# An antibody Fv against a RelE/ParE family toxin

The surface covered by this antibody included a strand near the start of the target chain, the helix following it, and a further helix near the C terminus. The target was a type II toxin-antitoxin system RelE/ParE family toxin from Gemmatimonadota, possibly one domain of the full protein.

Target sequence: MRGKRIELEFIYTPLFERSIKGLLDDEAMRLVERLLLEAPETGNVVAGTGGVRKIRVGLPGRGKRGGGRVIYFYVAVRSRIYFLLGYAKNRAVDLTPLEKRVLRTLASQLQREE

Starting Fv: VH: EVQLEESGGGLVTPGGSLRLSCAASGYSISDYSNSWVRQTPEKRLEWVAFINKQGNIKSYPDTVKGRFTISRDDAKNTLYLQMSSLQSEDTAMYYCTRDTVTPFDYWGRGTTLTVSS VL: QAVVTQESALTTSPGETVTLTCRSSTGAVSDFHFANWVQEKPDHLFTGLIGATSNRMAGVPVRFSGSLIGGKAALTITGAQTEDEAIYFCALLSGLRFVFGGGTKLTVL

Here is the predicted structure of the unmutated complex.
């Protein structure tokens, strides 16, 4: 999309801000934002969440394949990316069914706030 | 010391409009999310508005959506609630609160809105 | 829309342990609901006690603790005191919205 359209707006939800405290710093998030500007659909869709996506991120002091994850919701018609959750990969099980339901509820509310 | 002070409450006839203010001190209002919460005469607490830290998410329950607007002025360190089409059910004590990492950690003393003919 | 339910009233005595509960109509309460406990004392004085399920806010006495028990959020007062007589509200995050319970009136006799 080109012309008069505004570039992607990145929106930090309260759940995301709470979840990344002490995990992801501003430098990490700038890199995430650059990645998503180039390819907003690069993250895999998380089943059962209504279109929520997951990408890998490096944690401070680790290499390219650091242990962080960012969960986001891309709404193409609004040119918006909502950051929903961040966490470290130190869990044997990824998102649980309950956690996926929480994300689905949040995504549904964000869809309706327009 | 963190303090929140609401003002602007009063008596309004049904269908009227009013703006509440919440002056914050001891912190920068743009560093936190904020909410308005009301307590009805029946002593029920109801969340009525939310604005995130960036100021680019605002959310309202269906009971006030379209009638209430939350906003803030970072230079004045002040949170606002613009209310319109007021009805008797909006009669309550209105509080502003901090609402982010530790939601509802600080409350103001409240300002009273009465909607009656 | 989520409905948050609390006991309407509980009575305890000084020195006793009492637990208040907070249930969601949508299912089990988890850490992602960021359960909050707020105390209301006379003259409309609201004080935050517990946030994010178990995090005691600054200045809150250690006798107050928060947890998840059996799919509910819980506020436990270990060694209740007469000044703990108050109304206690819980709030749960549902998406962008916090939903308050109806409040529990705690009487300490």
């Amino acid at each position: 999309m080109r012309g008069k359209r505004i570039e992607l707006e990145f929106i930090y939800t309260p759940l995301f801000e709470r979840s990344i405290k002490g995990l992801l710093d501003d430098e990490a998030m700038r890199l995430v934002e650059r990645l998503l500007l180039e390819a907003p659909e690069t993250g895999n869709v998380v089943a059962g969440t209504g279109g929520v996506r997951k990408i890998r991120v490096g944690l401070p002091g680790r290499g390219k394949r650091g242990g962080g994850r960012v969960i986001y919701f891309y709404v193409a018609v609004r040119s918006r990316i909502y950051f929903l959750l961040g966490y470290a990969k130190n869990r044997a099980v990824d998102l649980t069914p309950l956690e996926k339901r929480v994300l689905r509820t949040l995504a549904s509310q964000l869809q309706r706030e327009e | 010391e963190v303090q929140l002070e609401e003002s602007g409450g009063g008596l309004v006839t049904p269908g009227g409009s009013l703006r509440l203010s919440c002056a914050a001190s001891g912190y920068s209002i743009s560093d936190y999310s904020n909410s308005w919460v009301r307590q009805t005469p029946e002593k029920r607490l109801e969340w009525v508005a939310f604005i995130n830290k960036q100021g680019n998410i605002k959310s309202y329950p269906d009971t006030v959506k379209g009638r209430f607007t939350i906003s803030r002025d970072d230079a004045k360190n002040t949170l606002y609630l613009q209310m319109s089409s007021l009805q008797s059910e909006d009669t309550a004590m209105y509080y502003c609160t901090r609402d982010t990492v530790t939601p509802f950690d600080y409350w103001g003393r409240g300002t009273t809105l009465t909607v009656s003919s | 829309q989520a409905v948050v339910t609390q006991e309407s009233a509980l009575t305890t005595s000084p020195g006793e342990t009492v637990t208040l509960t907070c249930r969601s109509s949508t299912g089990a309460v988890s850490d992602f609901h960021f359960a909050n406990w707020v105390q209301e004392k006379p003259d409309h004085l609201f004080t935050g006690l517990i946030g994010a399920t178990s995090n005691r806010m600054a200045g809150v006495p250690v006798r107050f603790s928060g947890s998840l028990i059996g799919g509910k959020a819980a506020l436990t007062i270990t060694g209740a005191q007469t000044e703990d007589e108050a109304i206690y509200f819980c709030a749960l995050l549902s998406g962008l919205r916090f939903v308050f319970g109806g409040g529990t009136k705690l009487t300490v006799l």

Every structure and every verdict on binding here came from prediction, and nothing was measured. We will mark antibody residues HC or LC, for heavy or light chain, numbered sequentially along each chain. Residues without a prefix belong to the target.

At the outset, HC CDR-H2 lay along the strand around Ile11 and Tyr12, and CDR-H3 met Arg18 in the first helix. LC CDR-L1 reached from Leu15 to Val102, and CDR-L3 lay against Leu106, Gln109 and Leu110. Each mutant was built from, and compared with, the best design so far, which we will call the template.

## 1. HC N52Q + LC L96G

The pair HC N52Q + LC L96G was computed to be unfavorable. In CDR-H2, HC Asn52 had hydrogen-bonded to the backbone of Tyr12. In CDR-L3, LC Leu96 had rested against Leu106 and Leu110, with its own backbone bonded to Gln109.

The mutant could not be placed reliably on the target, so we have only the old contacts to reason from. Glutamine may overshoot a bond that suits asparagine, and glycine removes a hydrophobic side chain altogether. Either could have been responsible.

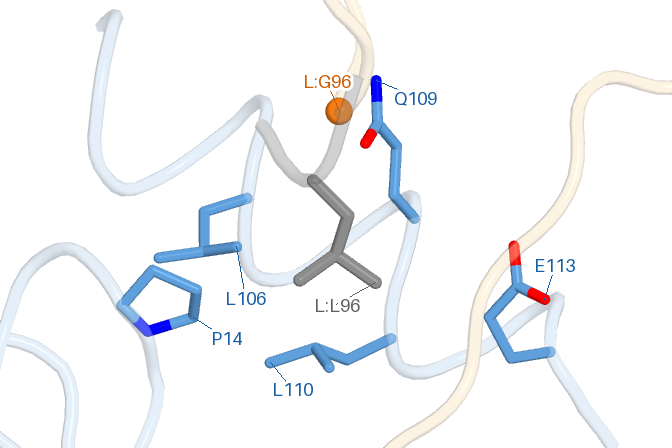
LC L96G near Leu106, Gln109 and Leu110, overlaid on the template's pose, with the old side chain gray, the new one orange and target residues blue. Throughout, dashed lines are the polar contacts of just the one model drawn; the discussion ignores those that don't recur across predictions.

## 2. HC I57V

On its own, HC I57V was computed to be unfavorable. HC Ile57, in CDR-H2, had spanned Ile11 on the strand and Thr13 just beyond it. Valine keeps the branched shape but is a carbon shorter. No dependable pose emerged, so a loss of reach was only a plausible explanation.

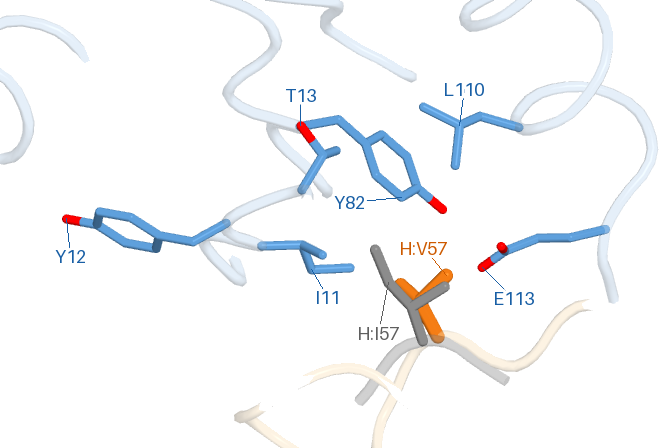
HC I57V beside Ile11, Tyr12 and Thr13.

## 3. HC I57V + LC R97H

Combining HC I57V + LC R97H also gave a mutant computed to be unfavorable. LC Arg97, in CDR-L3, had leaned on Gln109 while sitting close to the like charge of Arg112. Histidine might have eased that repulsion, but the binding geometry was uncertain. Since the valine was already a liability alone, we learned little about the histidine.

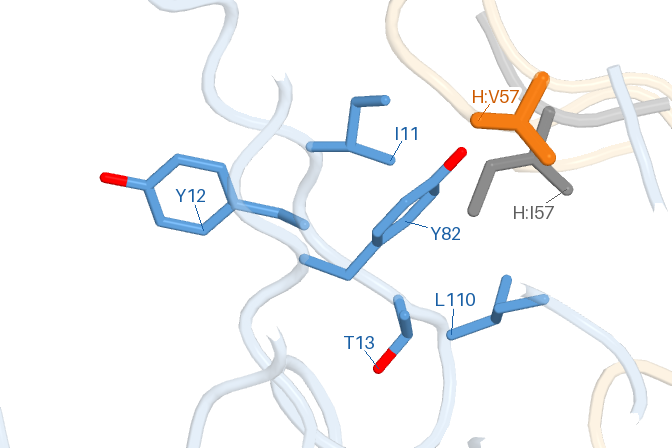
HC I57V with Ile11, Thr13 and Leu110 around it.

## 4. LC S30H + LC G95D

For LC S30H + LC G95D, the change was computed to be unfavorable. LC Ser30, in CDR-L1, had touched Leu98, while LC Gly95, in CDR-L3, had only grazed Thr105, Leu106 and Gln109. Both small residues faced the C-terminal helix, where a ring or a carboxylate might be hard to accommodate. Without a trustworthy pose, that remained an inference.

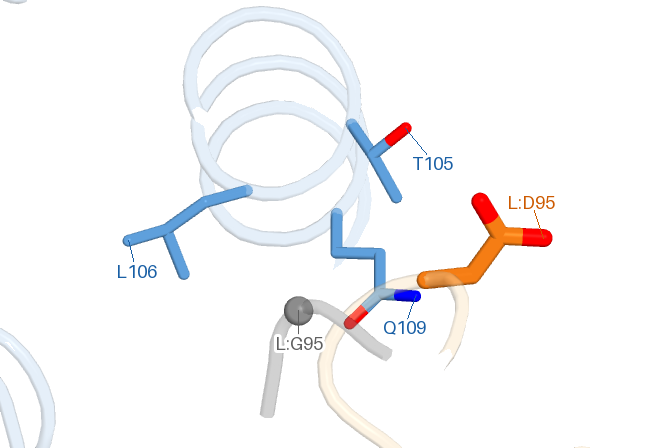
LC G95D, overlaid on the template's pose, facing Thr105, Leu106 and Gln109.

## 5. LC F32L

The single replacement LC F32L was computed to be favorable, and this mutant became the template. LC Phe32, in CDR-L1, had nestled against Leu85, Glu99 and Val102, and leucine kept the same partners. The contacts alone therefore did not explain the gain. Perhaps a smaller, more flexible hydrophobic group fitted this largely aliphatic patch more comfortably than a flat ring.

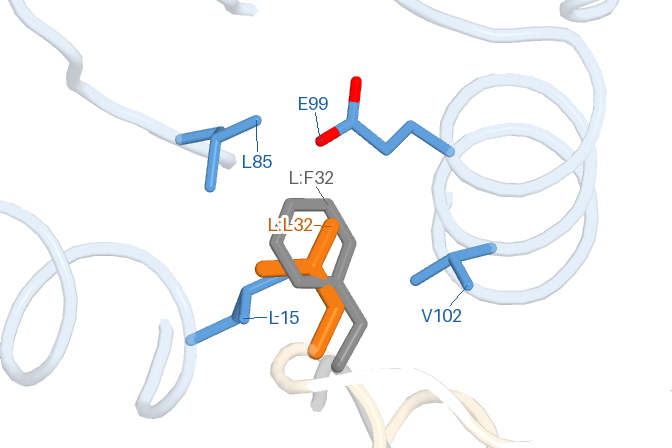
LC F32L among Leu15, Leu85, Glu99 and Val102.

## 6. HC Q54R + LC S30T

Together, HC Q54R + LC S30T were computed to be strongly unfavorable. HC Gln54, in CDR-H2, had hydrogen-bonded to the backbone of Phe10 and Tyr12 and had also lain against Tyr12. An amide can both donate and accept hydrogen bonds, which suits an exposed strand edge, whereas arginine is longer and only donates. Threonine added a methyl group where LC Ser30 met Leu98. The model settled on no clear pose, and the two effects could not be separated.

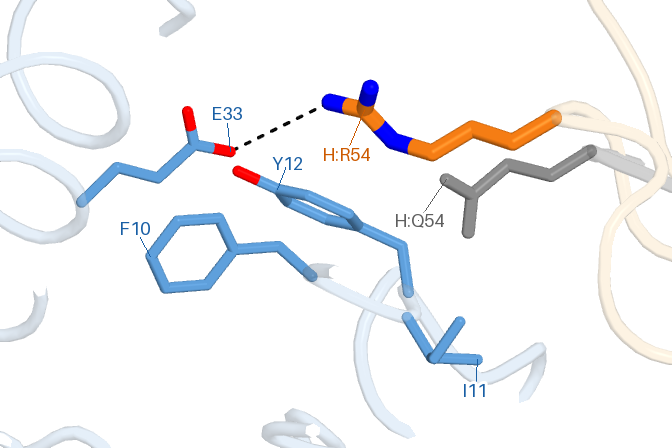
HC Q54R near Phe10, Ile11, Tyr12 and Glu33.

## 7. HC I57P + LC L32K

A strongly unfavorable result was computed for HC I57P + LC L32K. Proline restricts the backbone and offers less reach than HC Ile57 had toward Ile11 and Thr13. Lysine at LC 32 might in principle pair with Glu99, but it would also bring a charge beside Leu85 and Val102. Two hydrophobic contact sites were disturbed at once, and the mutant could not be docked with any certainty.

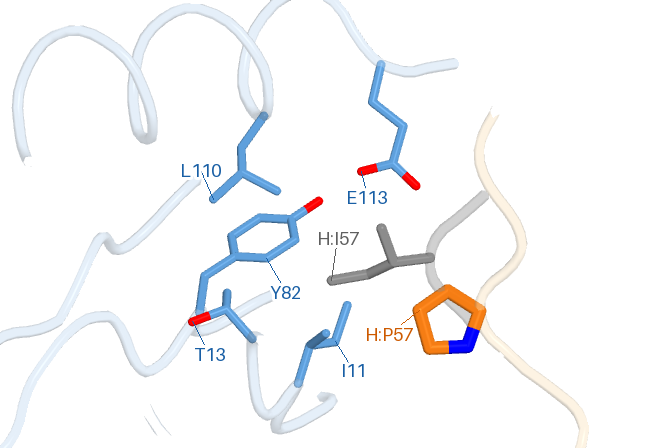
HC I57P, overlaid on the template's pose, near Ile11 and Thr13.

## 8. LC F34L + LC N55E

The mutant LC F34L + LC N55E was computed to be favorable and took over as the template. In CDR-L1, LC Leu34 retained the phenylalanine's contacts with Leu15 and Arg18. Position LC 55, in CDR-L2, had no persistent target contact as either asparagine or glutamate.

Nearby, LC Leu32 now reached Leu15, and LC Ala52 met Arg18. Removing the ring may have let the light chain settle closer, and a negative charge may have complemented Arg18 from a distance. Neither replacement was tested alone.

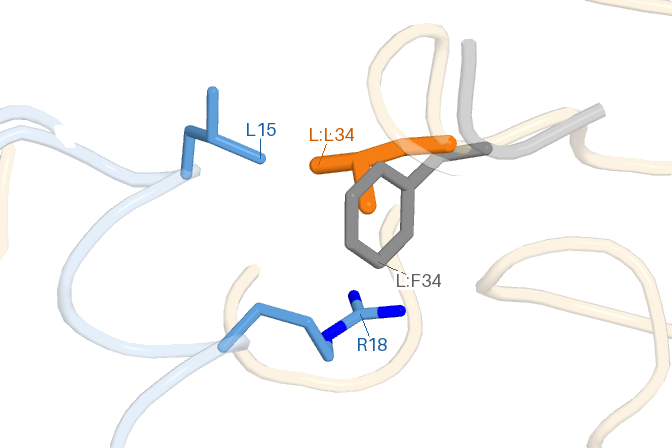
LC F34L against Leu15 and Arg18.

## 9. HC T102V + LC G95D

With HC T102V + LC G95D, the effect was computed to be strongly unfavorable, and the template stayed. HC Thr102, in CDR-H3, had no lasting contact with the target, so losing its hydroxyl might have acted through loop shape. LC Gly95 had just skimmed Thr105, Leu106 and Gln109, and the mutant's pose was unresolved. Aspartate at LC 95 had now appeared in two unfavorable mutants, which made it suspect, though it had company each time.

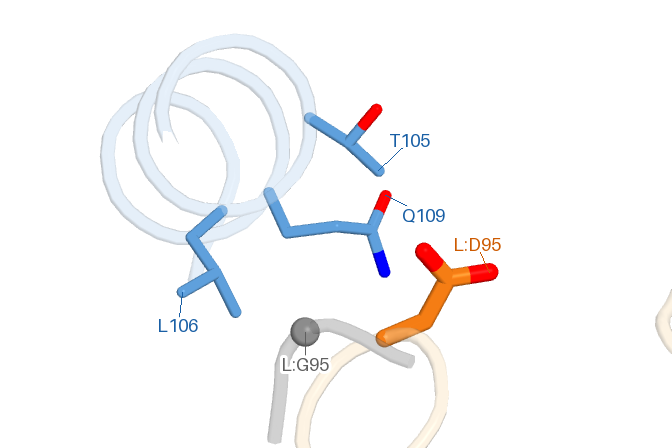
LC G95D beside Thr105, Leu106 and Gln109.

## 10. HC T100K + LC L96D

The replacements HC T100K + LC L96D were computed to be strongly unfavorable. HC Thr100, in CDR-H3, only brushed Glu17 in this template. Lysine might have reached that acid, but it would also have approached Arg18. Aspartate at LC 96 put a charge where leucine had covered Leu106 and Leu110, which is generally costly. No credible pose was available to show which mattered more.

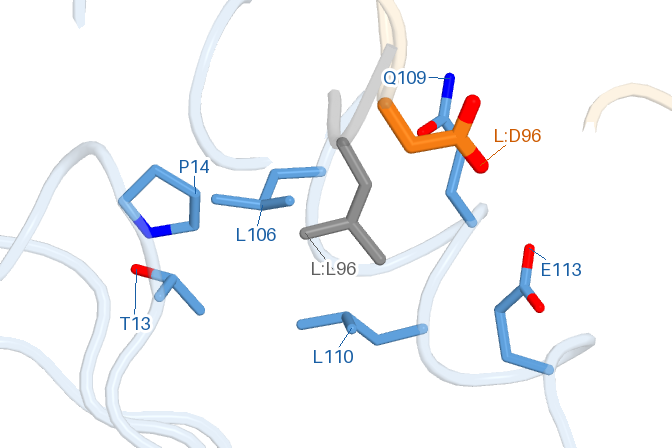
LC L96D, overlaid on the template's pose, near Leu106, Gln109, Leu110 and Glu113.

## 11. LC S94N

LC S94N, in CDR-L3, was computed to be favorable and was carried forward. Both serine and asparagine hydrogen-bonded to Gln109 through their own backbone. A subtle effect on loop conformation was possible, but the unchanged contact did not account for the improvement.

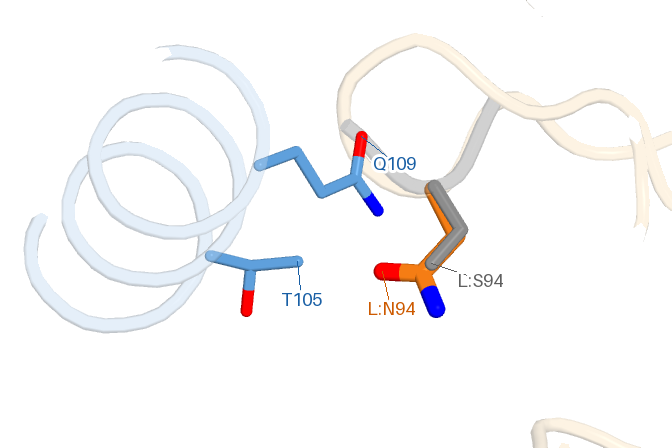
LC S94N next to Thr105 and Gln109.

## 12. HC I57V

On this newer template, HC I57V was computed to be strongly unfavorable. Here we had a pose to inspect: isoleucine had touched both Ile11 and Thr13, while valine touched only Ile11. This supported the idea that HC 57 needed enough length to bridge the two.

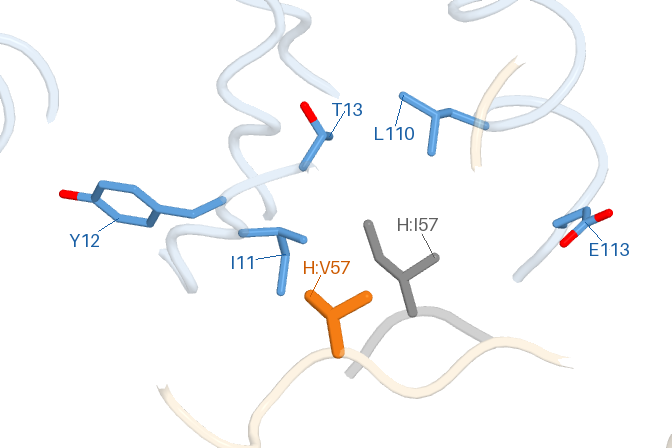
HC I57V alongside Ile11, Tyr12 and Thr13.

## 13. HC K53R

The replacement HC K53R was computed to be neutral, so lysine was kept. In CDR-H2, HC Lys53 had made only glancing contact with Glu17, and arginine formed a salt bridge with it. Why was there no gain? Surface charges are already well solvated, and pairing them may merely repay the cost of shedding water and ordering a long side chain.

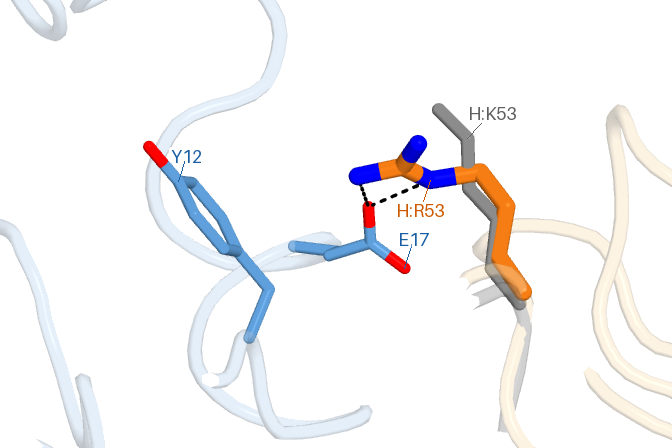
HC K53R near Tyr12 and Glu17.

## 14. HC I57L + HC V101S

HC I57L + HC V101S was computed to be favorable, giving a new template. Leucine, the same size as isoleucine, preserved the contacts with Ile11 and Thr13. In CDR-H3, HC Val101 had pressed against Arg18 and Lys21, whereas serine hydrogen-bonded to Arg18 through its own backbone. A small polar residue may have suited these charged neighbors better.

HC Asn56 also gained a hydrogen bond to the Phe10 backbone, and LC Leu93 came into contact with Pro14. The credit belonged to the pair.

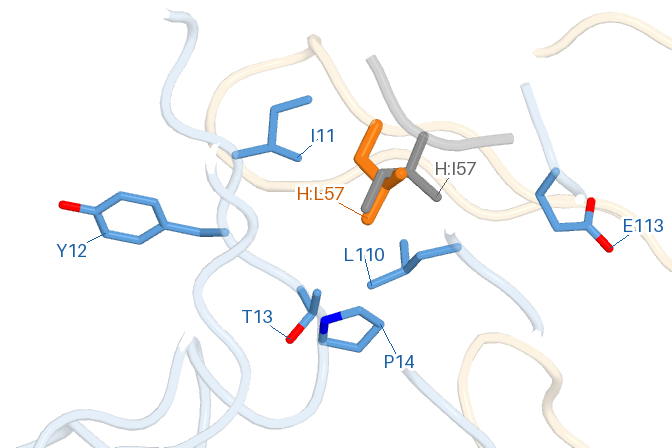
HC I57L near Ile11, Thr13 and Pro14.

## 15. LC N94F

Essentially no change was computed for LC N94F, and asparagine remained. The backbone bond to Gln109 survived, as we might expect of a bond that uses no side-chain atoms. LC Leu96 gained contact with Gln109, while LC Leu93 lost Pro14 and LC Arg97 lost a salt bridge that it made with Glu113 in this template. These shifts may have roughly canceled.

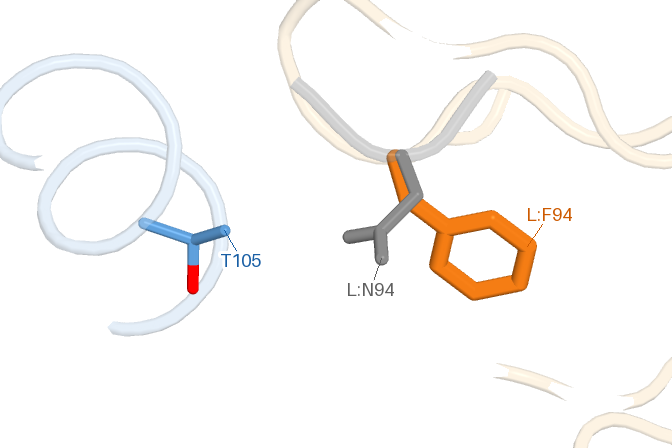
LC N94F beside Thr105.

## 16. HC L57P + LC R97S

The combination HC L57P + LC R97S was computed to be strongly unfavorable. Like valine, proline kept Ile11 but lost Thr13. LC Ser97 gave up the salt bridge to Glu113 and found no stable partner.

Although LC Leu96 picked up Thr13, HC Asn52 lost its bond to the Tyr12 backbone, and HC Gln54 lost its bonds to Phe10 and Tyr12. Proline may have distorted CDR-H2 and loosened it from the strand, though its share was not isolated.

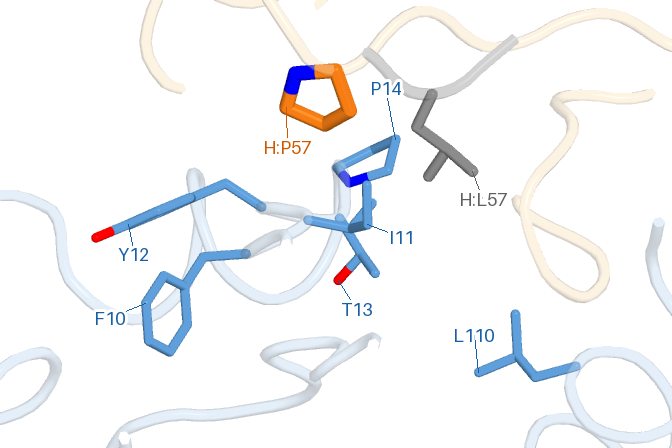
HC L57P beside the stretch from Phe10 to Pro14.

## What this target wanted

The best design was the template from mutant 14, carrying HC I57L + HC V101S + LC F32L + LC F34L + LC N55E + LC S94N. It was computed to be far more favorable than the start, with a confidently predicted interface.

Final Fv: VH: EVQLEESGGGLVTPGGSLRLSCAASGYSISDYSNSWVRQTPEKRLEWVAFINKQGNLKSYPDTVKGRFTISRDDAKNTLYLQMSSLQSEDTAMYYCTRDTSTPFDYWGRGTTLTVSS VL: QAVVTQESALTTSPGETVTLTCRSSTGAVSDLHLANWVQEKPDHLFTGLIGATSERMAGVPVRFSGSLIGGKAALTITGAQTEDEAIYFCALLNGLRFVFGGGTKLTVL

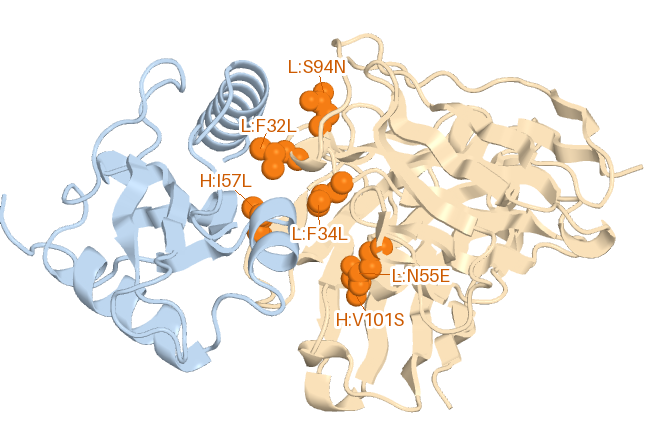
The final complex, with the target pale blue, the binder pale orange and side chains that differ from the start as orange spheres.

Along the strand, the predictions favored keeping the amides HC Asn52, HC Gln54 and HC Asn56 bonded to the backbone of Phe10 and Tyr12. Beside them, HC 57 was best served by leucine or isoleucine, long enough to span Ile11 and Thr13.

Across the helices, they favored hydrophobic cover: LC Leu32 against Leu15, Leu85 and Val102, LC Leu34 against Leu15 and Arg18, and LC Leu96 against Leu106 and Leu110. HC Phe50, LC Leu93 and LC Phe98 surrounded Pro14. At the polar rim of the final model, Arg18 bonded to the HC Ser101 backbone and now formed a salt bridge with LC Glu55. Gln109 bonded to the backbone of LC Asn94 and LC Leu96, and Glu113 paired with HC Lys65 and LC Arg97.

The clearest thing to avoid was valine at HC 57. With less certainty, because these came in pairs, the predictions also disfavored proline there, longer side chains at HC 52 and HC 54, charge at LC 32 or LC 96, glycine at LC 96, and enlarging LC Ser30 or LC Gly95. An extra surface salt bridge from HC 53 brought no predicted benefit.